# Shaping a minibinder against the regulator HpaR

The target is HpaR, the homoprotocatechuate degradation operon regulator from Alphaproteobacteria, or possibly one domain of it: MSGHSRQFERALPIALLRAREATMRLFKPHVDAHGLSLPQWRVMRALAEMGPLDATELSERCAILGPSLTRILRALEDRGFTAPSGEPSRDARRRVVVLTQEGAALFHSMVPESERIYRELEAEFGSERLETLLTLLEDLREAATRLRPRED

The starting design is a helical minibinder of 93 residues: MSEEEKKKEKKSQKEISEVTKQYIKAQTKAVSALEKKLKKKGSFTPEEQSKILDKLYEKFLEVFLKALKNPENLDEALEEMREILKEILKEIE

Predicted structure:
């Protein structure tokens, strides 16, 4: 089967997409109940865990393309959950984004339920199987990144 | 805004970021320790283990929200998290 044809469900990018959609469905009601989109929640999580990040770092860490990230950050800022850094850079075009007090409070208020959902998935799928899968996903990301052609 | 007010705002944002980072670090350590104890004990169903973990997360959230309002008390908040973990570990002995 290698190199001749691939079944639709066995094409790696499609398999990843379908698995992602299935797992994210578990979180969507929780995230919706707090008035966030799944990408907004992901950006807030990155800021909570890693501290202040600029748009390039957020785009890479969250796997969100630049135009989409710009809209997400604007929406979060409009709601008072993120803000630009209070310390201006020498180059005003460089901006670091931080969680506000309200954003940090909101994100952490969501943690007990999101962690319960993760535990339920781990129990159903198998904790050791999940750890193996996560390791393989990181290895796959690294392999794909190394194979990427020259930038642009 | 006065120069004094600008300095106060920058200090507050830095303190919020520091509280958040230290809280996540402490929470991760505590959750890992509790999970290890629950696995070693072996006498709890997955549902019972989940309820015990929920209790830890909910108690930690209360500490976090207080620390967010009073970042200067971060060390006291971290100590309170350690005491909460100790209490829960005693309860499951």
């Amino acid at each position: 089967m290698s190199g001749h044809s691939r079944q639709f469900e066995r094409a790696l990018p499609i398999a990843l997409l379908r698995a992602r959609e299935a797992t994210m469905r578990l979180f969507k009601p929780h995230v919706d109940a707090h008035g966030l989109s799944l990408p907004q929640w992901r950006v807030m999580r990155a800021l909570a865990e890693m501290g202040p990040l600029d748009a390039t770092e957020l785009s890479e860490r969250c796997a969100i393309l630049g135009p989409s990230l710009t809209r997400i950050l604007r929406a979060l800022e409009d709601r008072g959950f993120t803000a630009p850094s209070g310390e201006p850079s020498r180059d005003a075009r460089r901006r670091v984004v931080v969680l506000t007090q309200e954003g940090a409070a909101l994100f952490h208020s969501m943690v007990p339920e999101s962690e319960r959902i993760y535990r339920e998935l781990e129990a159903e799928f198998g904790s050791e199987r999940l750890e193996t899968l996560l390791t393989l996903l990181e290895d796959l990301r690294e392999a794909a990144t190394r194979l990427r052609p020259r930038e642009d | 805004m006065s120069e004094e007010e600008k300095k106060k705002e920058k200090k507050s944002q830095k303190e919020i970021s520091e509280v958040t980072k230290q809280y996540i670090k402490a929470q991760t350590k505590a959750v890992s320790a509790l999970e290890k104890k629950l696995k070693k004990k072996g006498s709890f169903t997955p549902e019972e283990q989940s309820k015990i973990l929920d209790k830890l997360y909910e108690k930690f959230l209360e500490v976090f929200l207080k620390a967010l309002k009073n970042p200067e008390n971060l060390d006291e908040a971290l100590e309170e998290m350690r005491e909460i973990l100790k209490e829960i570990l005693k309860e499951i002995e």

The site on the target is mostly helical. The binder's helix 2 lies along the target stretch from Q101 to R119, while its helix 1 reaches target A48 and E49 and passes near neighboring strands and loops. All structures and outcomes here come from a computational model, so they are plausible predictions that no experiment has checked.

Each mutant is made from, and compared with, the working design, meaning the best one so far.

## Around target R119 and A48

What happens with S50->W in the binder's helix 2? Predicted affinity falls sharply. Binder S50 holds target R119 through hydrogen bonds, including a backbone one, whereas the tryptophan mutant cannot be placed reliably on the target. A large ring may not fit where the small serine sits, though there are no new contacts to confirm this. The serine stays.

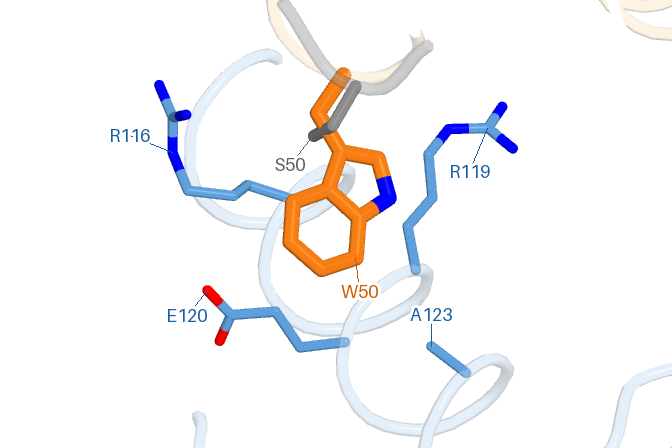
Binder replacement S50->W, with the old side chain in gray, the new one in orange, and target R116, R119, E120 and A123 in blue. Only one of the repeated predictions is pictured each time, with dashes for its possible hydrogen bonds; only those that persist from model to model count as bonds in the text.

How does I24->S in helix 1 fare? It outperforms the starting design in silico by a wide margin. The isoleucine rests against target A48, E49 and H108. The serine instead hydrogen-bonds to the backbone of A48 and to H108, and binder K21 gains a contact with target M50. A small hydroxyl probably suits this spot because it satisfies polar groups that a hydrocarbon can only cover. This mutant becomes the working design.

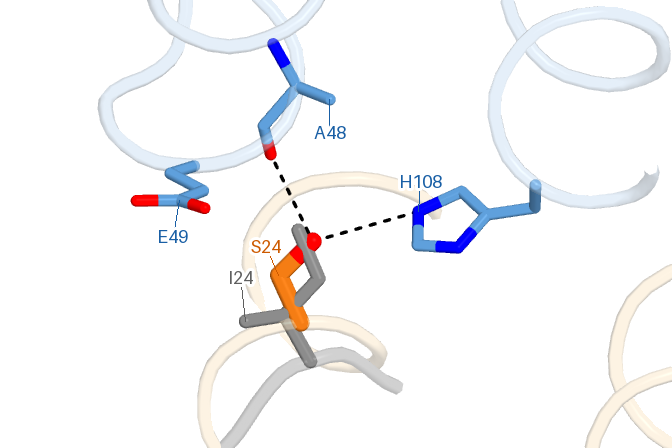
Binder replacement I24->S beside target A48, E49 and H108.

What comes of pairing L53->I in helix 2 with E79->K in helix 3? Predicted binding is essentially unchanged. Isoleucine leans on target R119 as leucine does, and binder position 79 has no lasting contact with the target with either charge. Binder E35 no longer sits near the similarly charged target E122, but this brings no evident benefit. Neither replacement is kept.

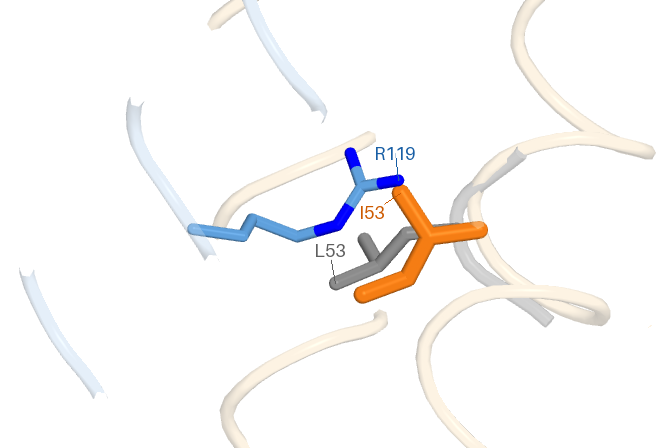
Binder replacement L53->I next to target R119.

## The helix face at target A104 and H108

How does the binder respond to T20->F in helix 1 together with F64->H in helix 2? The mutant is far inferior by the score. In the working design, T20 touches target A48 and A104, and F64 covers target A104 and H108. With both replaced, the model finds no dependable bound arrangement. Extra bulk at position 20 or extra polarity at position 64 could be responsible, and this pair cannot separate them. Both are discarded.

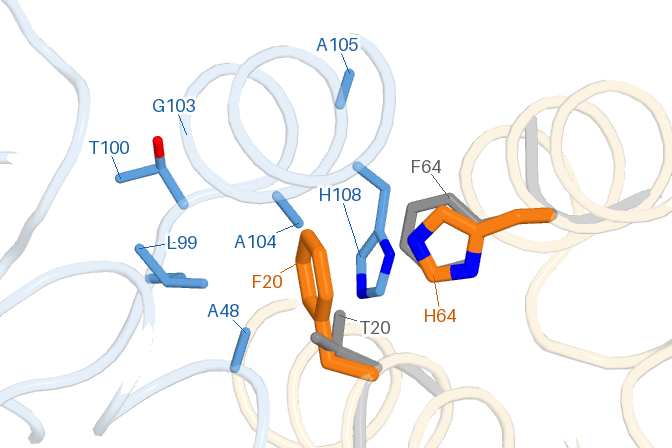
Binder replacements T20->F and F64->H, laid onto the working design's pose near target A48, A104, A105 and H108.

What does L61->E do in helix 2? Predicted binding becomes much weaker. The leucine lies against target H108 and S109, while the glutamate only grazes S109. Farther along, target R119 loses its backbone hydrogen bond with binder S50 and its salt bridge with binder D54. A charge in place of nonpolar packing seems to unsettle the helix well beyond the replaced residue. L61 is retained.

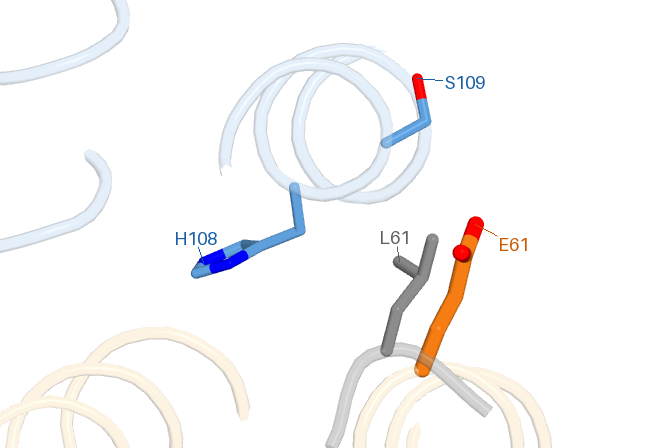
Binder replacement L61->E with target H108 and S109.

And what about F64->H alone? It underperforms heavily in silico. The histidine still contacts target H108 and even hydrogen-bonds to it, but it gives up target A104. Binder S24 also loses its hydrogen bond to H108, and binder L68 comes away from target Q101. The new polar bond apparently does not repay these losses, so F64 stays. Since this replacement is enough for a large drop, the effect of T20->F by itself remains unknown.

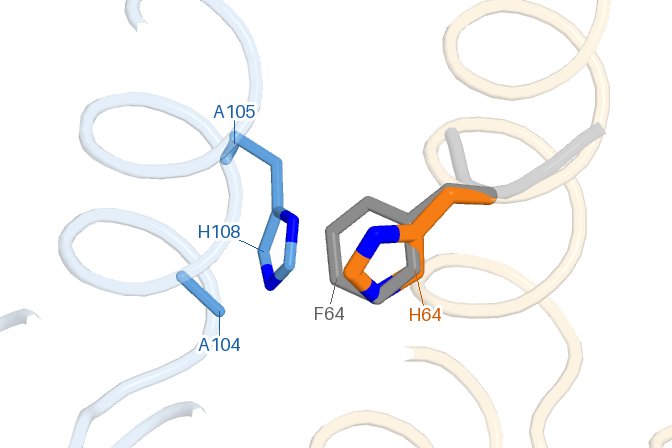
Binder replacement F64->H facing target A104, A105 and H108.

## The target's strands and the neighboring helix

What follows from Q13->L and K21->R, both in helix 1? Predicted affinity rises. The glutamine only brushes target residues A83 to G86 and V98, whereas the leucine settles onto target V98 and T100. Binder S17 shifts from target P52 to V98. At position 21, the lysine's contact with target M50 gives way to the arginine's glancing approach to target A48 through G51. The leucine's nonpolar fit looks the likelier cause, though this mutant alone cannot establish that. Both replacements enter the working design.

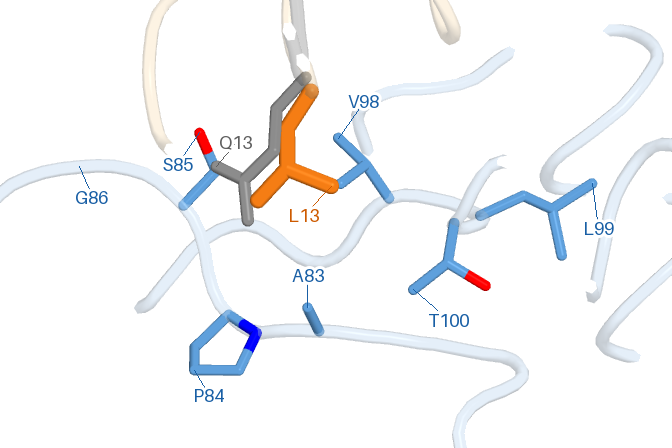
Binder replacement Q13->L among target A83 to G86 and V98 to T100.

Where does F64->E in helix 2 leave the design? It is far inferior by the score. Like histidine, glutamate touches and hydrogen-bonds to target H108 but loses target A104. Two different polar residues now give the same result, which suggests that this position needs a broad nonpolar surface spanning both target residues. The phenylalanine is kept.

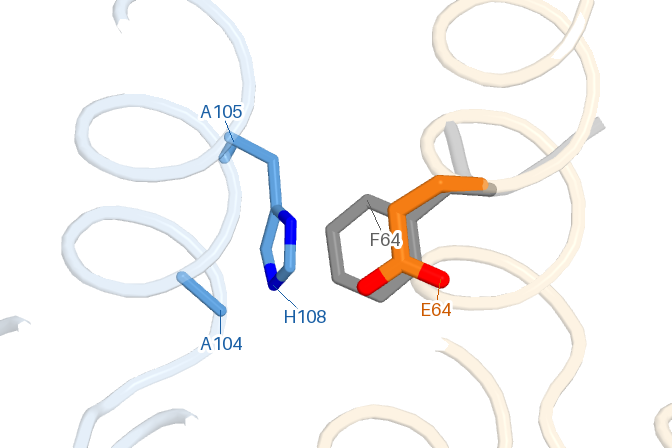
Binder replacement F64->E near target A104, A105 and H108.

Does L53->I matter when made without a partner? Predicted affinity holds about level. Either side chain lies against target R119, and although binder E58 loses contact with target P112, there is no clear cost. The position appears to accept both of these similarly sized hydrocarbons. The working design keeps L53.

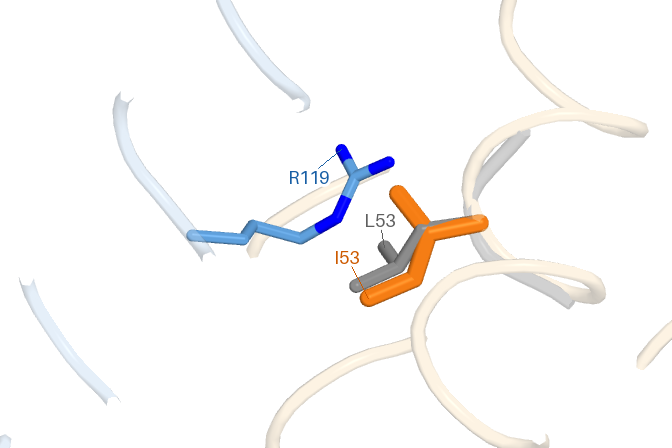
Binder replacement L53->I alongside target R119.

## The target's loops and its arginine patch

What is the effect of reversing a charge in helix 1 with K10->E? The mutant is on a par with the working design in silico. The lysine hardly reaches target G86. The glutamate contacts target S85 and G86, hydrogen-bonding to S85 and to the G86 backbone. These added contacts bring no clear gain, perhaps because bonds at the rim of an interface merely replace bonds to water. The replacement is not carried forward.

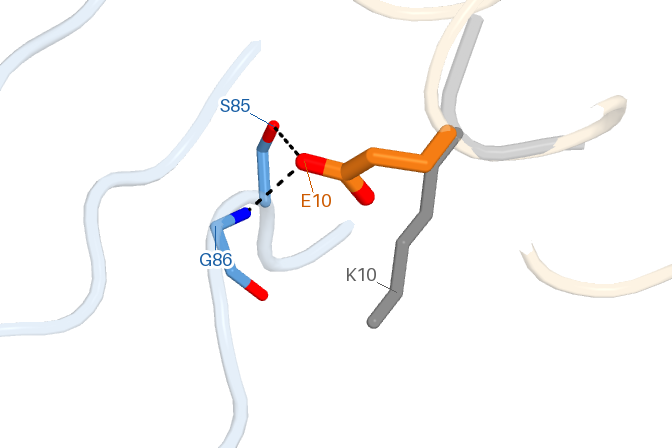
Binder replacement K10->E by target S85 and G86.

What if K10->E is combined with S50->E in helix 2? Predicted binding stays about the same. Binder E10 again hydrogen-bonds to target S85 and G86. Binder E50 trades the serine's hydrogen bonds for a salt bridge with target R119 and a contact with target R116. Elsewhere, binder E35 gains a salt bridge to R119 as binder D54 loses its own, and binder R21 meets target M50. Binder Y57 loses its hydrogen bond to target E115, and binder E58 leaves target P112.

The gains and losses plausibly cancel, and neither replacement is adopted. Position 50 tolerates glutamate here, unlike tryptophan, probably because an acid complements the nearby arginines.

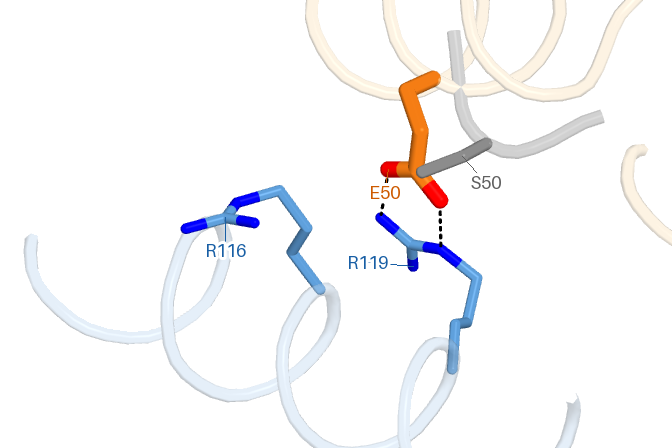
Binder replacement S50->E with target R116 and R119.

How do S17->W and Q27->L perform together in helix 1? Predicted binding is weaker. The serine touches target V98, while the tryptophan lies across target M50, G51 and P52. The glutamine skims target H108 and V111, and the leucine makes no stable contact. Meanwhile, binder T20 loses target A104, and binder S24 loses both its hydrogen bond to the target A48 backbone and its contact with target E49. The bulky ring may lever helix 1 out of place, but neither replacement is tested separately. Both are dropped.

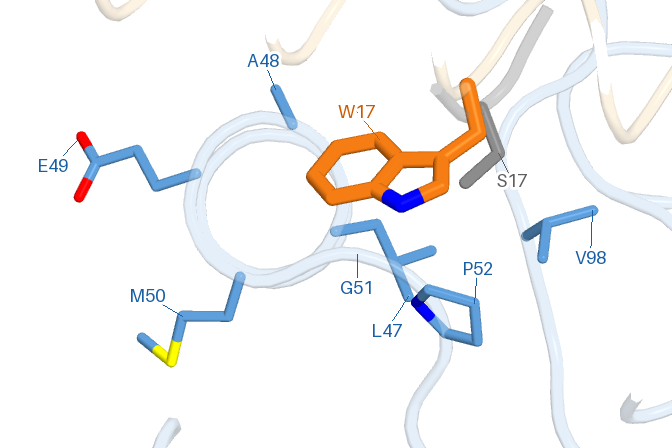
Binder replacement S17->W beside target L47 to P52 and V98.

What happens when R21->K restores the binder's original lysine? The two designs are comparable by the score. The lysine regains a contact with target M50, which the arginine only skirts, while binder S17 loses target V98. Because L13 is still present, this points to Q13->L as the source of the earlier paired gain. The working design continues with R21.

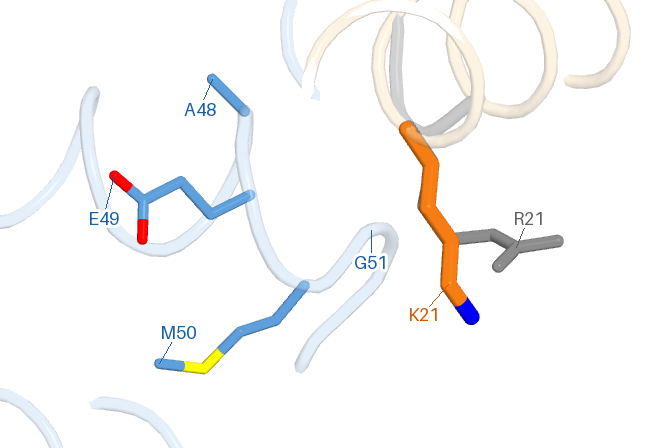
Binder replacement R21->K near target A48, E49, M50 and G51.

## Target E115 and the binder's third helix

What does Y57->R bring to helix 2? Predicted affinity falls steeply. The tyrosine lies over target V111, P112 and E115 and hydrogen-bonds to E115. The arginine keeps P112 and forms a salt bridge with E115, but it loses V111 and brings positive charge close to target R119. Binder E58 also parts from P112. Lost ring packing and charge repulsion probably outweigh the salt bridge, so Y57 stays.

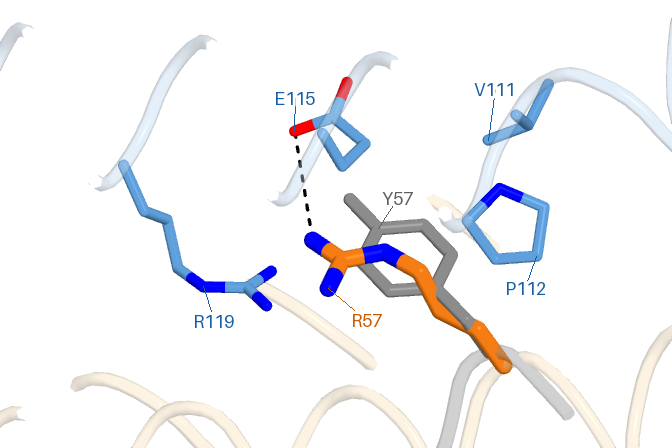
Binder replacement Y57->R among target V111, P112, E115 and R119.

How does the charge reversal E76->K in helix 3 turn out? Predicted binding is effectively unaltered. Neither side chain makes a sustained contact with the target, which likely explains the indifference. E76 is retained.

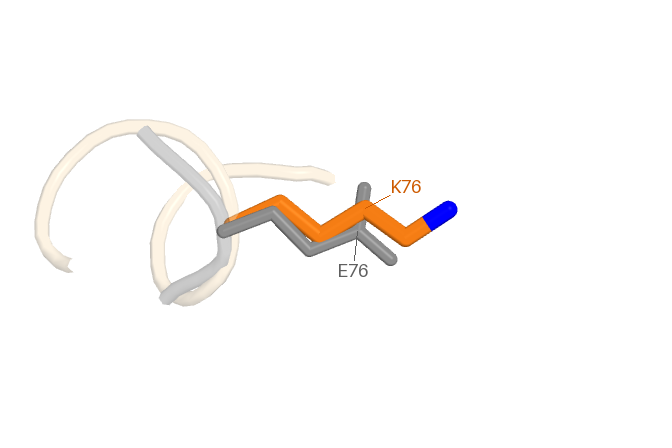
Binder replacement E76->K, with no target residue near enough to be drawn.

## What HpaR wants from a binder

The best design carries Q13->L, K21->R and I24->S. It far outperforms the start in silico, and its interface is predicted with confidence.

Its sequence is: MSEEEKKKEKKSLKEISEVTRQYSKAQTKAVSALEKKLKKKGSFTPEEQSKILDKLYEKFLEVFLKALKNPENLDEALEEMREILKEILKEIE

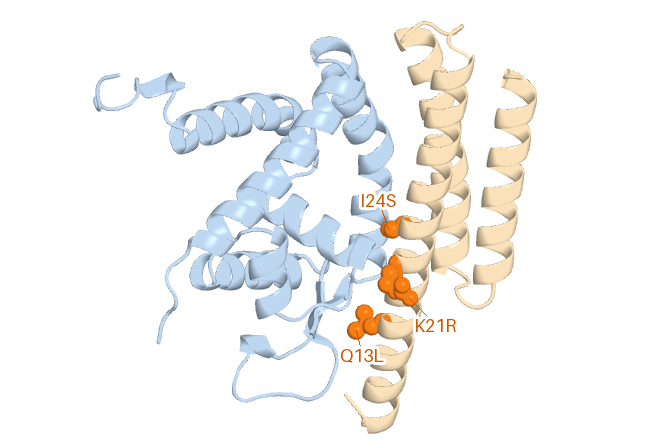
The whole final complex, with the target in pale blue, the binder in pale orange, and side chains that differ from the start as orange spheres.

On the binder's helix 2, the predictions favor a nonpolar and aromatic stripe: Y57 over target V111, P112 and E115, L61 against target H108 and S109, and F64 across target A104 and H108. Binder L65 and L68 extend that stripe, and binder D54 pairs with target R116 and R119, though these three are untested. Near target R119, binder position 50 accepts serine or glutamate, and position 53 accepts leucine or isoleucine.

On helix 1, they favor a small hydrogen-bonding side chain at position 24, linking target A48 and H108, and a nonpolar one at position 13 against target V98 and T100. Lysine and arginine serve about equally at binder position 21.

The predictions argue against tryptophan at binder position 50, arginine at 57, glutamate at 61 and polar residues at 64. Large rings at 17 and 20 are suspect, but only on the evidence of paired replacements. Charge reversals at the rim or on helix 3 offer little, and a new hydrogen bond or salt bridge is a poor trade when it costs the central packing of helix 2.